# Substitutions in an antibody Fv against ribosomal protein L9

## The starting interface

The starting design is a 223-residue antibody Fv set against the helices, strands and loops of 50S ribosomal protein L9 from Pseudovibrio, possibly a single domain of it. Every structure and binding effect described here is predicted by computation, not measured.

Target: MAAKMKIEILKRTVCGGEPVAPGDVVNASEKDAKFLINMKKAETTTRRVGKAKAGEKPKEEDEPAGD

Starting design: VH: QVQLQQPGTDLVKPGASVKLSCKASGYDISYLQIHWVKQRPGQGLEWIGNILAVFDLINQNEKFKNKATLTVDKSSSTAYMHLSSLTSEDSAVYYCAILRVRLHYWGQGTTLTVSS VL: DIVMTQSQKFMSTSVGDRVSVTCKASQNVNSDVAWYQQKPGQSPKALIYSASNRLSGVPDRFTGSGSGTDFTLTISDVQSEDLTEYFCEQTYNNVYTFGGGTKLEIK

Predicted complex (target, then binder):
Amino acid sequence: MAAKMKIEILKRTVCGGEPVAPGDVVNASEKDAKFLINMKKAETTTRRVGKAKAGEKPKEEDEPAGD
Amino acid sequence: QVQLQQPGTDLVKPGASVKLSCKASGYDISYLQIHWVKQRPGQGLEWIGNILAVFDLINQNEKFKNKATLTVDKSSSTAYMHLSSLTSEDSAVYYCAILRVRLHYWGQGTTLTVSS
Amino acid sequence: DIVMTQSQKFMSTSVGDRVSVTCKASQNVNSDVAWYQQKPGQSPKALIYSASNRLSGVPDRFTGSGSGTDFTLTISDVQSEDLTEYFCEQTYNNVYTFGGGTKLEIK
């Protein structure tokens, strides 16, 4: 229904009613994504969706941005 | 991988306007937050603003509010910065950049010379 | 705007030394500080994000520390290629600001 986009979480918060932590990559509604990005709690990313892993270093982009 | 391409130089007269370009490849520019940074010769870095085209989100240094206008043309995958009413103070290298917390890409910069 | 102050415009050092570049924010910016290296004629290169995390490919001799208002970039075992310019930047709010820069020079 609503369009989704990938974001990386920068600060511990809630997204889509679920707790999220720094380094998490989630699909969010455009409304939630715009809000979190504007609040400096998230940013756009091409990393794969997933929970942050302890000690994992950032990697180059995994895939192109979606439609 | 994402790449940002900028023309190397541009020469313009005082009082004119110029539109500096930054072509993104390797990713849909709509989802790239593009930053613009000014560096006068021998001087430090000065942040101008950013644009995230998917949401028409623009943040800008107040100093540049009436000097610079940021846009994105999605069909050509190009970000633009329009500088108006040029003076010698606008002579600088202008960078476009992607400044993700974990990943940074910088264009090579465009050297703008404002000279009569 | 949040002012980022690098009080030393120039610092002299020698290859093999340990040197610390400092940056002070005009208000609390938590740990939302990045450090950049810039060699003459080149684009800036990011070294550190979130005050203390090295970006991929940055040598271990570069270490960031600090939080709040006081931040430090420390270079251990200085190499000749490190004798260039360093900038801090706050990314705490939506109006980013850079420090004025610190040039490392041969002693």

Binder residues are marked HC (heavy chain) or LC (light chain), and unmarked residues belong to the target. Numbering is sequential along each chain.

In CDR-H1, HC Tyr27 and HC Tyr31 hydrogen-bond to Thr45 and Thr44, respectively. CDR-H2 lays HC Leu52, HC Phe55 and HC Leu57 against the helix bearing Lys34 and Ile37. In CDR-H3, HC Val101 meets Leu10 and Glu43, while HC Arg100 forms a salt bridge with Glu61 and HC Arg102 with Glu8. The LC engages Lys11, Asn38 and Lys40.

## The heavy-chain loops

The mutant combining HC Y31N and HC F55Y is predicted to bind far worse than the start. Both original rings lie against Met5, and HC Phe55 also covers Glu30, Ala33 and Lys34. The mutant cannot be placed reliably, so its contacts are unknown, and neither substitution can be blamed alone.

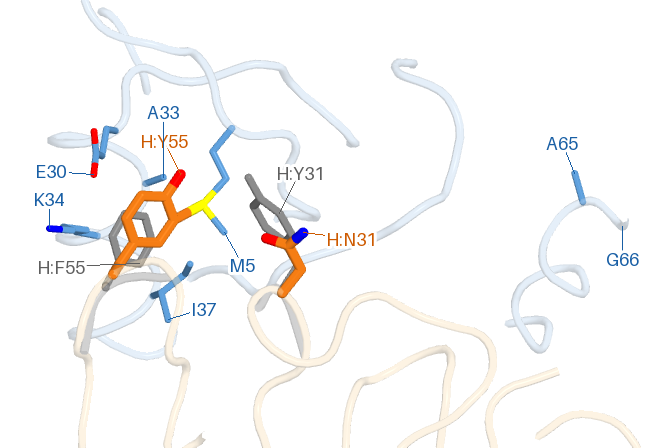
HC Y31N and HC F55Y near Met5, Glu30, Ala33 and Lys34, with old side chains gray, new ones orange and target residues blue. These views use one predicted model apiece and draw its polar contacts as dashes; the text counts only contacts that most of the models share.

HC Y105R leaves predicted binding about the same. Neither side chain holds a lasting contact with the target, so the added positive charge apparently finds no partner among the nearby glutamates. The start remains the running best.

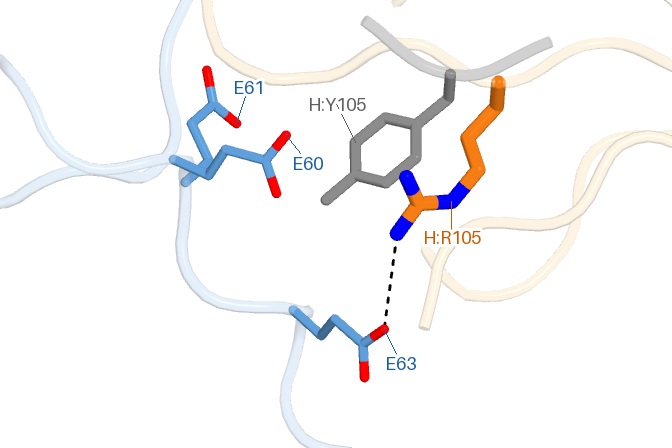
HC Y105R with Glu60, Glu61 and Glu63.

With HC V101Y, the modelled interface deteriorates. Tyrosine keeps the Leu10 contact and the backbone hydrogen bond to Glu43, but trades packing against Glu43 for Pro58. The binder shifts and HC Leu52 loses Thr44, suggesting that the ring is too bulky here.

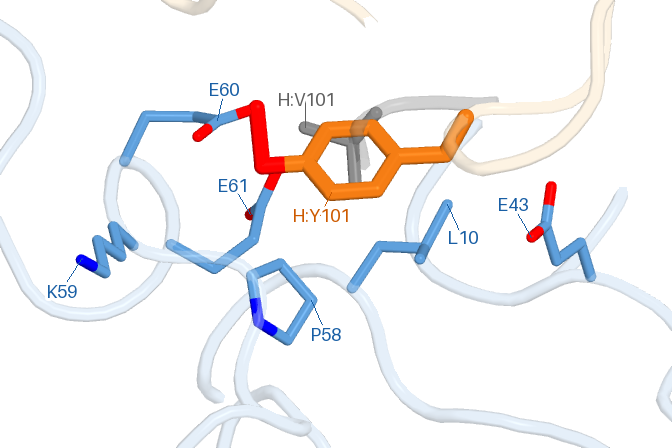
HC V101Y with Leu10, Glu43 and Pro58.

The HC Y31L mutant is about as likely to bind as the start, by the model, and is not kept. Leucine gives up Met5 but retains the backbone hydrogen bond to Thr44. Contacts elsewhere are both gained and lost, and the ring appears dispensable.

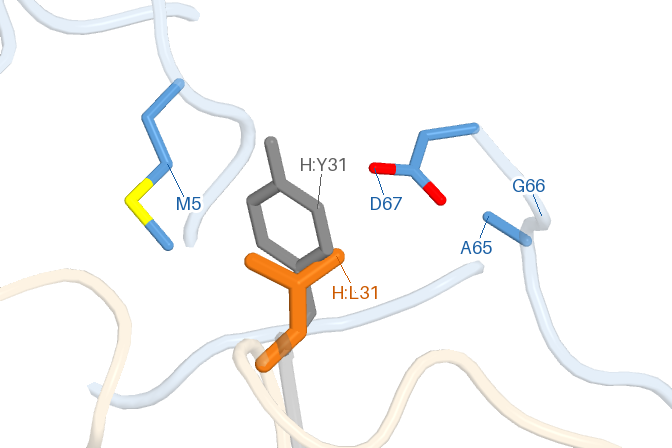
HC Y31L with Met5 and Ala65.

HC R102P is predicted to bind far worse. The arginine pairs with Glu8 and rests against Pro58, whereas the mutant has no dependable placement. Proline removes the charge and restricts the loop backbone, and either could contribute.

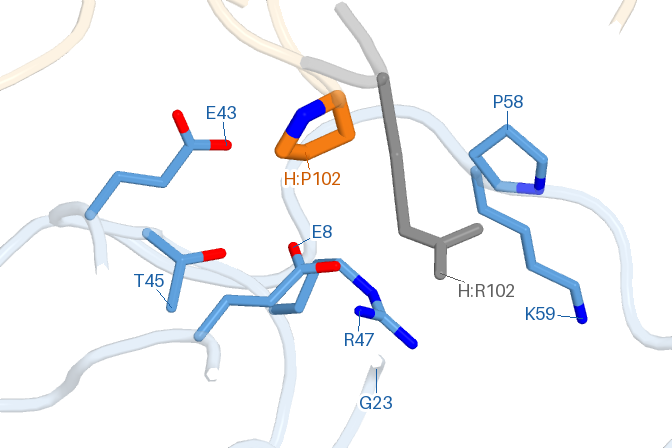
HC R102P overlaid on the earlier design's pose, with Glu8, Arg47 and Pro58.

The modelled interface improves with HC L103Q, which becomes the running best. Leucine lies against the charged Glu61, while glutamine only grazes Thr46 and Glu60, and HC Arg100 gains a hydrogen bond to Thr44. That bond also appears in mutants with no benefit, so the better inference may be that a polar side chain suits these polar surroundings.

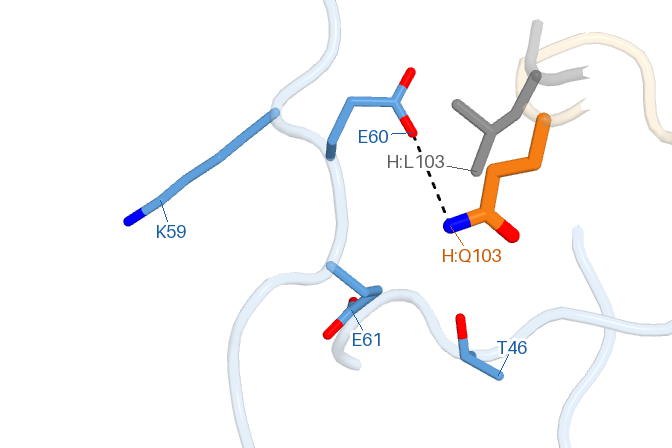
HC L103Q with Thr46, Glu60 and Glu61.

## The helix face and neighbouring strands

Added to this running best, HC L57Y makes the design less likely to bind, by the model. Tyrosine contacts Lys34 and Asn38, just as leucine now does, but LC Asn94 loses its hydrogen bond to the Asn38 backbone. The larger ring may disturb this spot where both chains meet the helix.

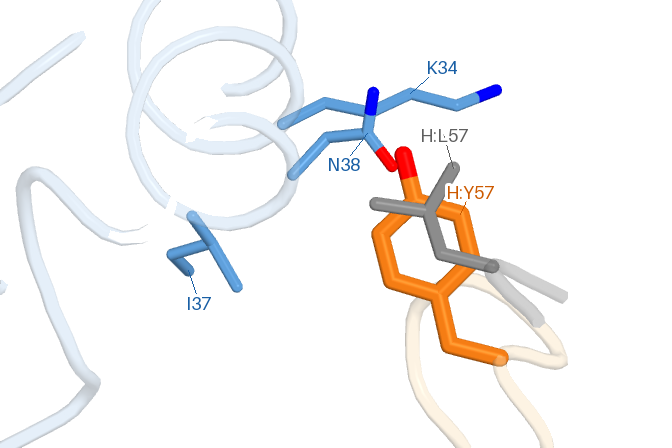
HC L57Y with Lys34, Ile37 and Asn38.

The modelled interface deteriorates sharply with HC R102T. Threonine hydrogen-bonds to Arg47 and removes a close pairing of positive charges, but forfeits the Glu8 salt bridge and the packing against both residues. Reaching Glu8 seems to matter more than relieving the repulsion.

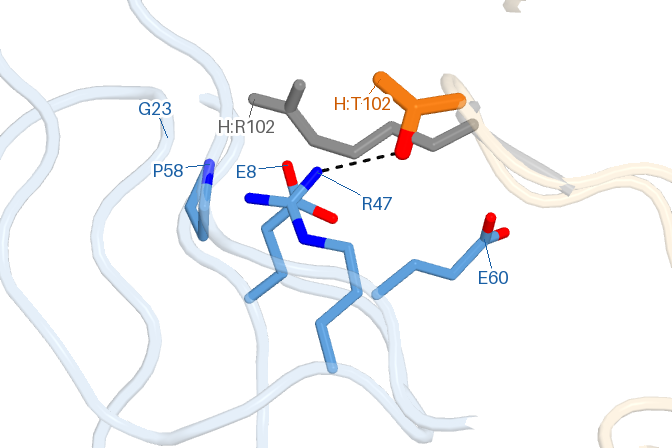
HC R102T with Glu8 and Arg47.

HC L52A is predicted to bind much worse. Leucine spans Ile37 on the helix and Thr44 on a strand. The mutant yields no trustworthy complex, but a methyl group is plausibly too short to fill that space.

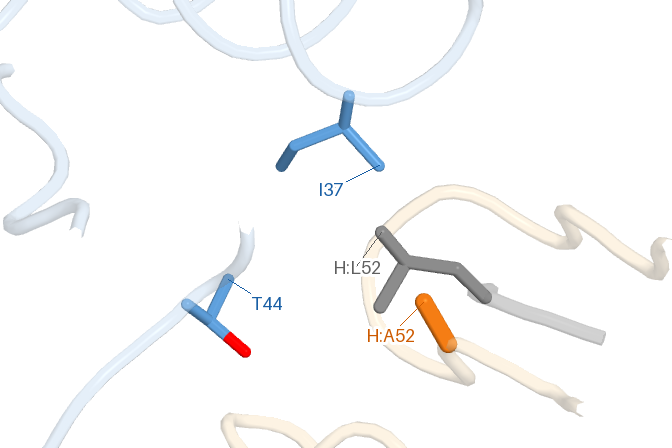
HC L52A with Ile37 and Thr44.

At the same position, HC L52Y is far less likely to bind, by the model. Again, no reliable arrangement shows what replaces the Ile37 and Thr44 contacts. Losses with both a smaller and a larger residue suggest a space closely matched to leucine.

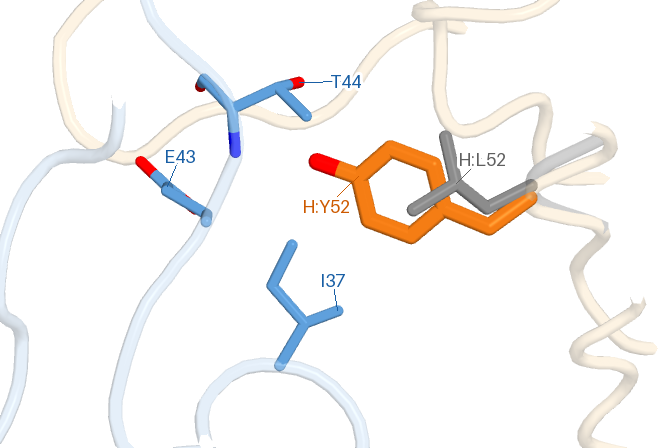
HC L52Y overlaid on the earlier design's pose, with Ile37, Glu43 and Thr44.

Together, HC L99F and LC Y49I worsen predicted binding. HC Phe99 only brushes Glu43, as the leucine does, and LC Ile49 drops the tyrosine's faint contact with Pro58. HC Val54 gains Met5 while HC Leu52 loses Thr44. These small changes do not clearly explain the result or single out either substitution.

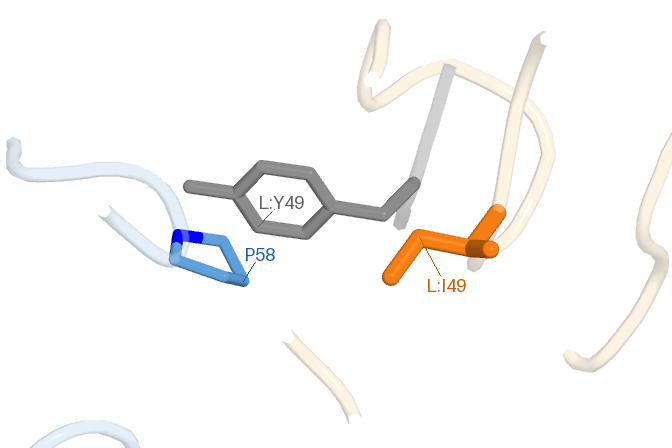
LC Y49I with Pro58.

With HC R102I, the design is predicted to bind far worse. Isoleucine cannot reproduce the salt bridge to Glu8, and the binder's position becomes uncertain. Proline, threonine and isoleucine all lack arginine's reach and charge, the likely common cause of their losses.

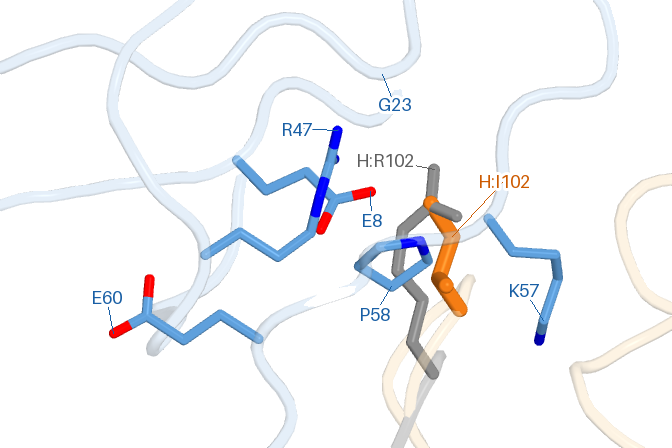
HC R102I with Glu8, Arg47 and Pro58.

Pairing HC V101I with LC R54K leaves the modelled interface essentially unchanged, and neither is carried forward. Isoleucine preserves valine's packing against Leu10 and Glu43 and its backbone hydrogen bond, so an extra carbon seems tolerated. Neither LC Arg54 nor LC Lys54 engages the target consistently.

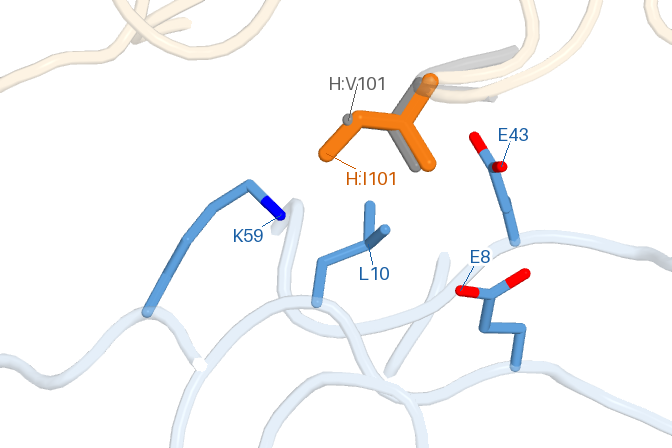
HC V101I with Leu10 and Glu43.

The mutant carrying HC L57Q and LC Y92Q is less likely to bind, by the model. HC Gln57 exchanges packing against Lys34 and Asn38 for a hydrogen bond to Asn38, and LC Gln92 loses a marginal contact with Lys11. The binder shifts, losing CDR-H3 contacts with Thr44 and Arg47. Reduced helix packing may be responsible, although the two effects cannot be separated.

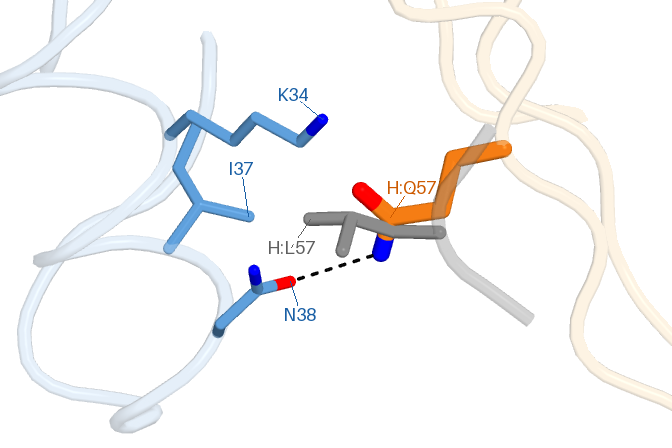
HC L57Q with Lys34 and Asn38.

## The threonine stretch and Lys11

HC R100L is predicted to bind better and joins HC L103Q in the running best. Before this substitution, the arginine has already lost its Glu61 salt bridge, and instead contacts Glu43 and Thr45 and hydrogen-bonds to Thr44. Leucine sits against Glu43 and Thr44, while HC Gln103 gains hydrogen bonds to Thr45 and the Thr46 backbone. The shorter side chain may let the loop settle against these threonines.

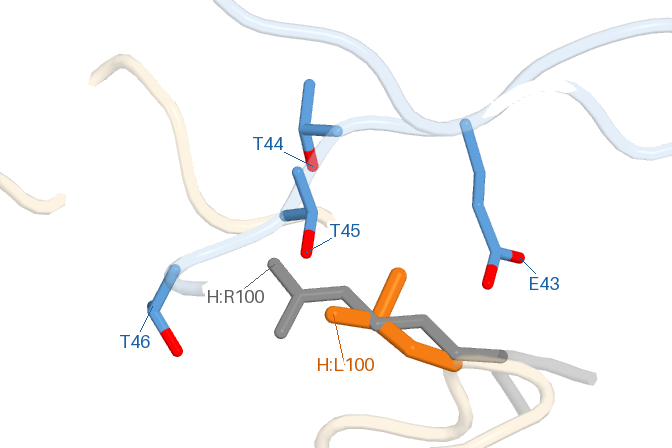
HC R100L with Glu43, Thr44, Thr45 and Thr46.

With HC Q103E and LC N30D, the modelled interface improves, and both are kept. Glutamate retains glutamine's hydrogen bonds to Thr45 and Thr46 and adds packing against Thr46. LC Asn30 has no stable partner, whereas LC Asp30 joins LC Asp32 in forming a salt bridge to Lys11. Either substitution, or both, could account for the gain.

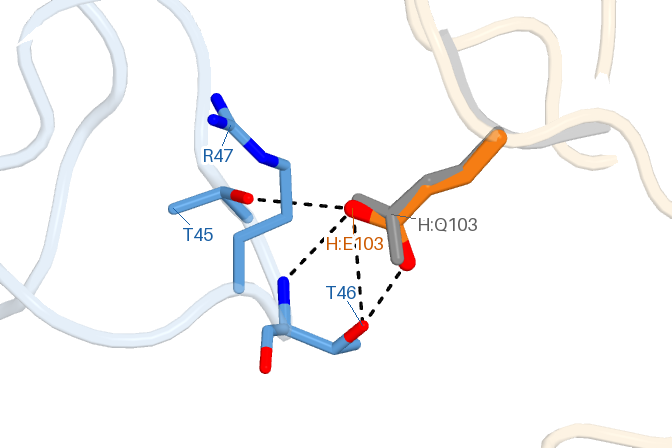
HC Q103E with Thr45, Thr46 and Arg47.

## The whole interface

The best design overall carries HC R100L, HC L103E and LC N30D. Its interface is modelled with confidence, and it is predicted to bind far better than the start.

Final design: VH: QVQLQQPGTDLVKPGASVKLSCKASGYDISYLQIHWVKQRPGQGLEWIGNILAVFDLINQNEKFKNKATLTVDKSSSTAYMHLSSLTSEDSAVYYCAILLVREHYWGQGTTLTVSS VL: DIVMTQSQKFMSTSVGDRVSVTCKASQNVDSDVAWYQQKPGQSPKALIYSASNRLSGVPDRFTGSGSGTDFTLTISDVQSEDLTEYFCEQTYNNVYTFGGGTKLEIK

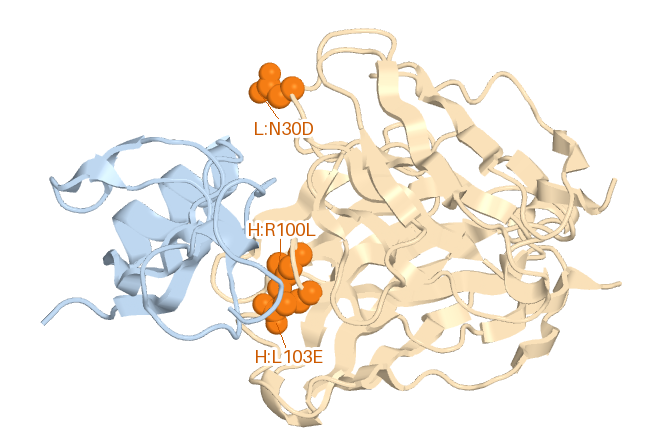
The final complex, with the target pale blue, the binder pale orange and side chains that differ from the start as orange spheres.

Against the helix, the predictions favor a hydrophobic CDR-H2, with leucine at HC 52 and HC 57. HC Phe55 makes broad contact there, though it is never changed alone. On the strands, they favor a long, positive side chain at HC 102 to reach Glu8, valine or isoleucine at HC 101, and leucine at HC 100.

The target's loops call for polar partners: glutamine or glutamate at HC 103 for Thr45 and Thr46, and possibly added negative charge at LC 30 for Lys11. The hydrogen bonds from LC Thr91 and LC Tyr96 to Lys40 persist, but their importance is untested. The predictions argue against replacing HC Arg102 with shorter neutral residues, resizing HC Leu52, or placing tyrosine at HC 57 or HC 101.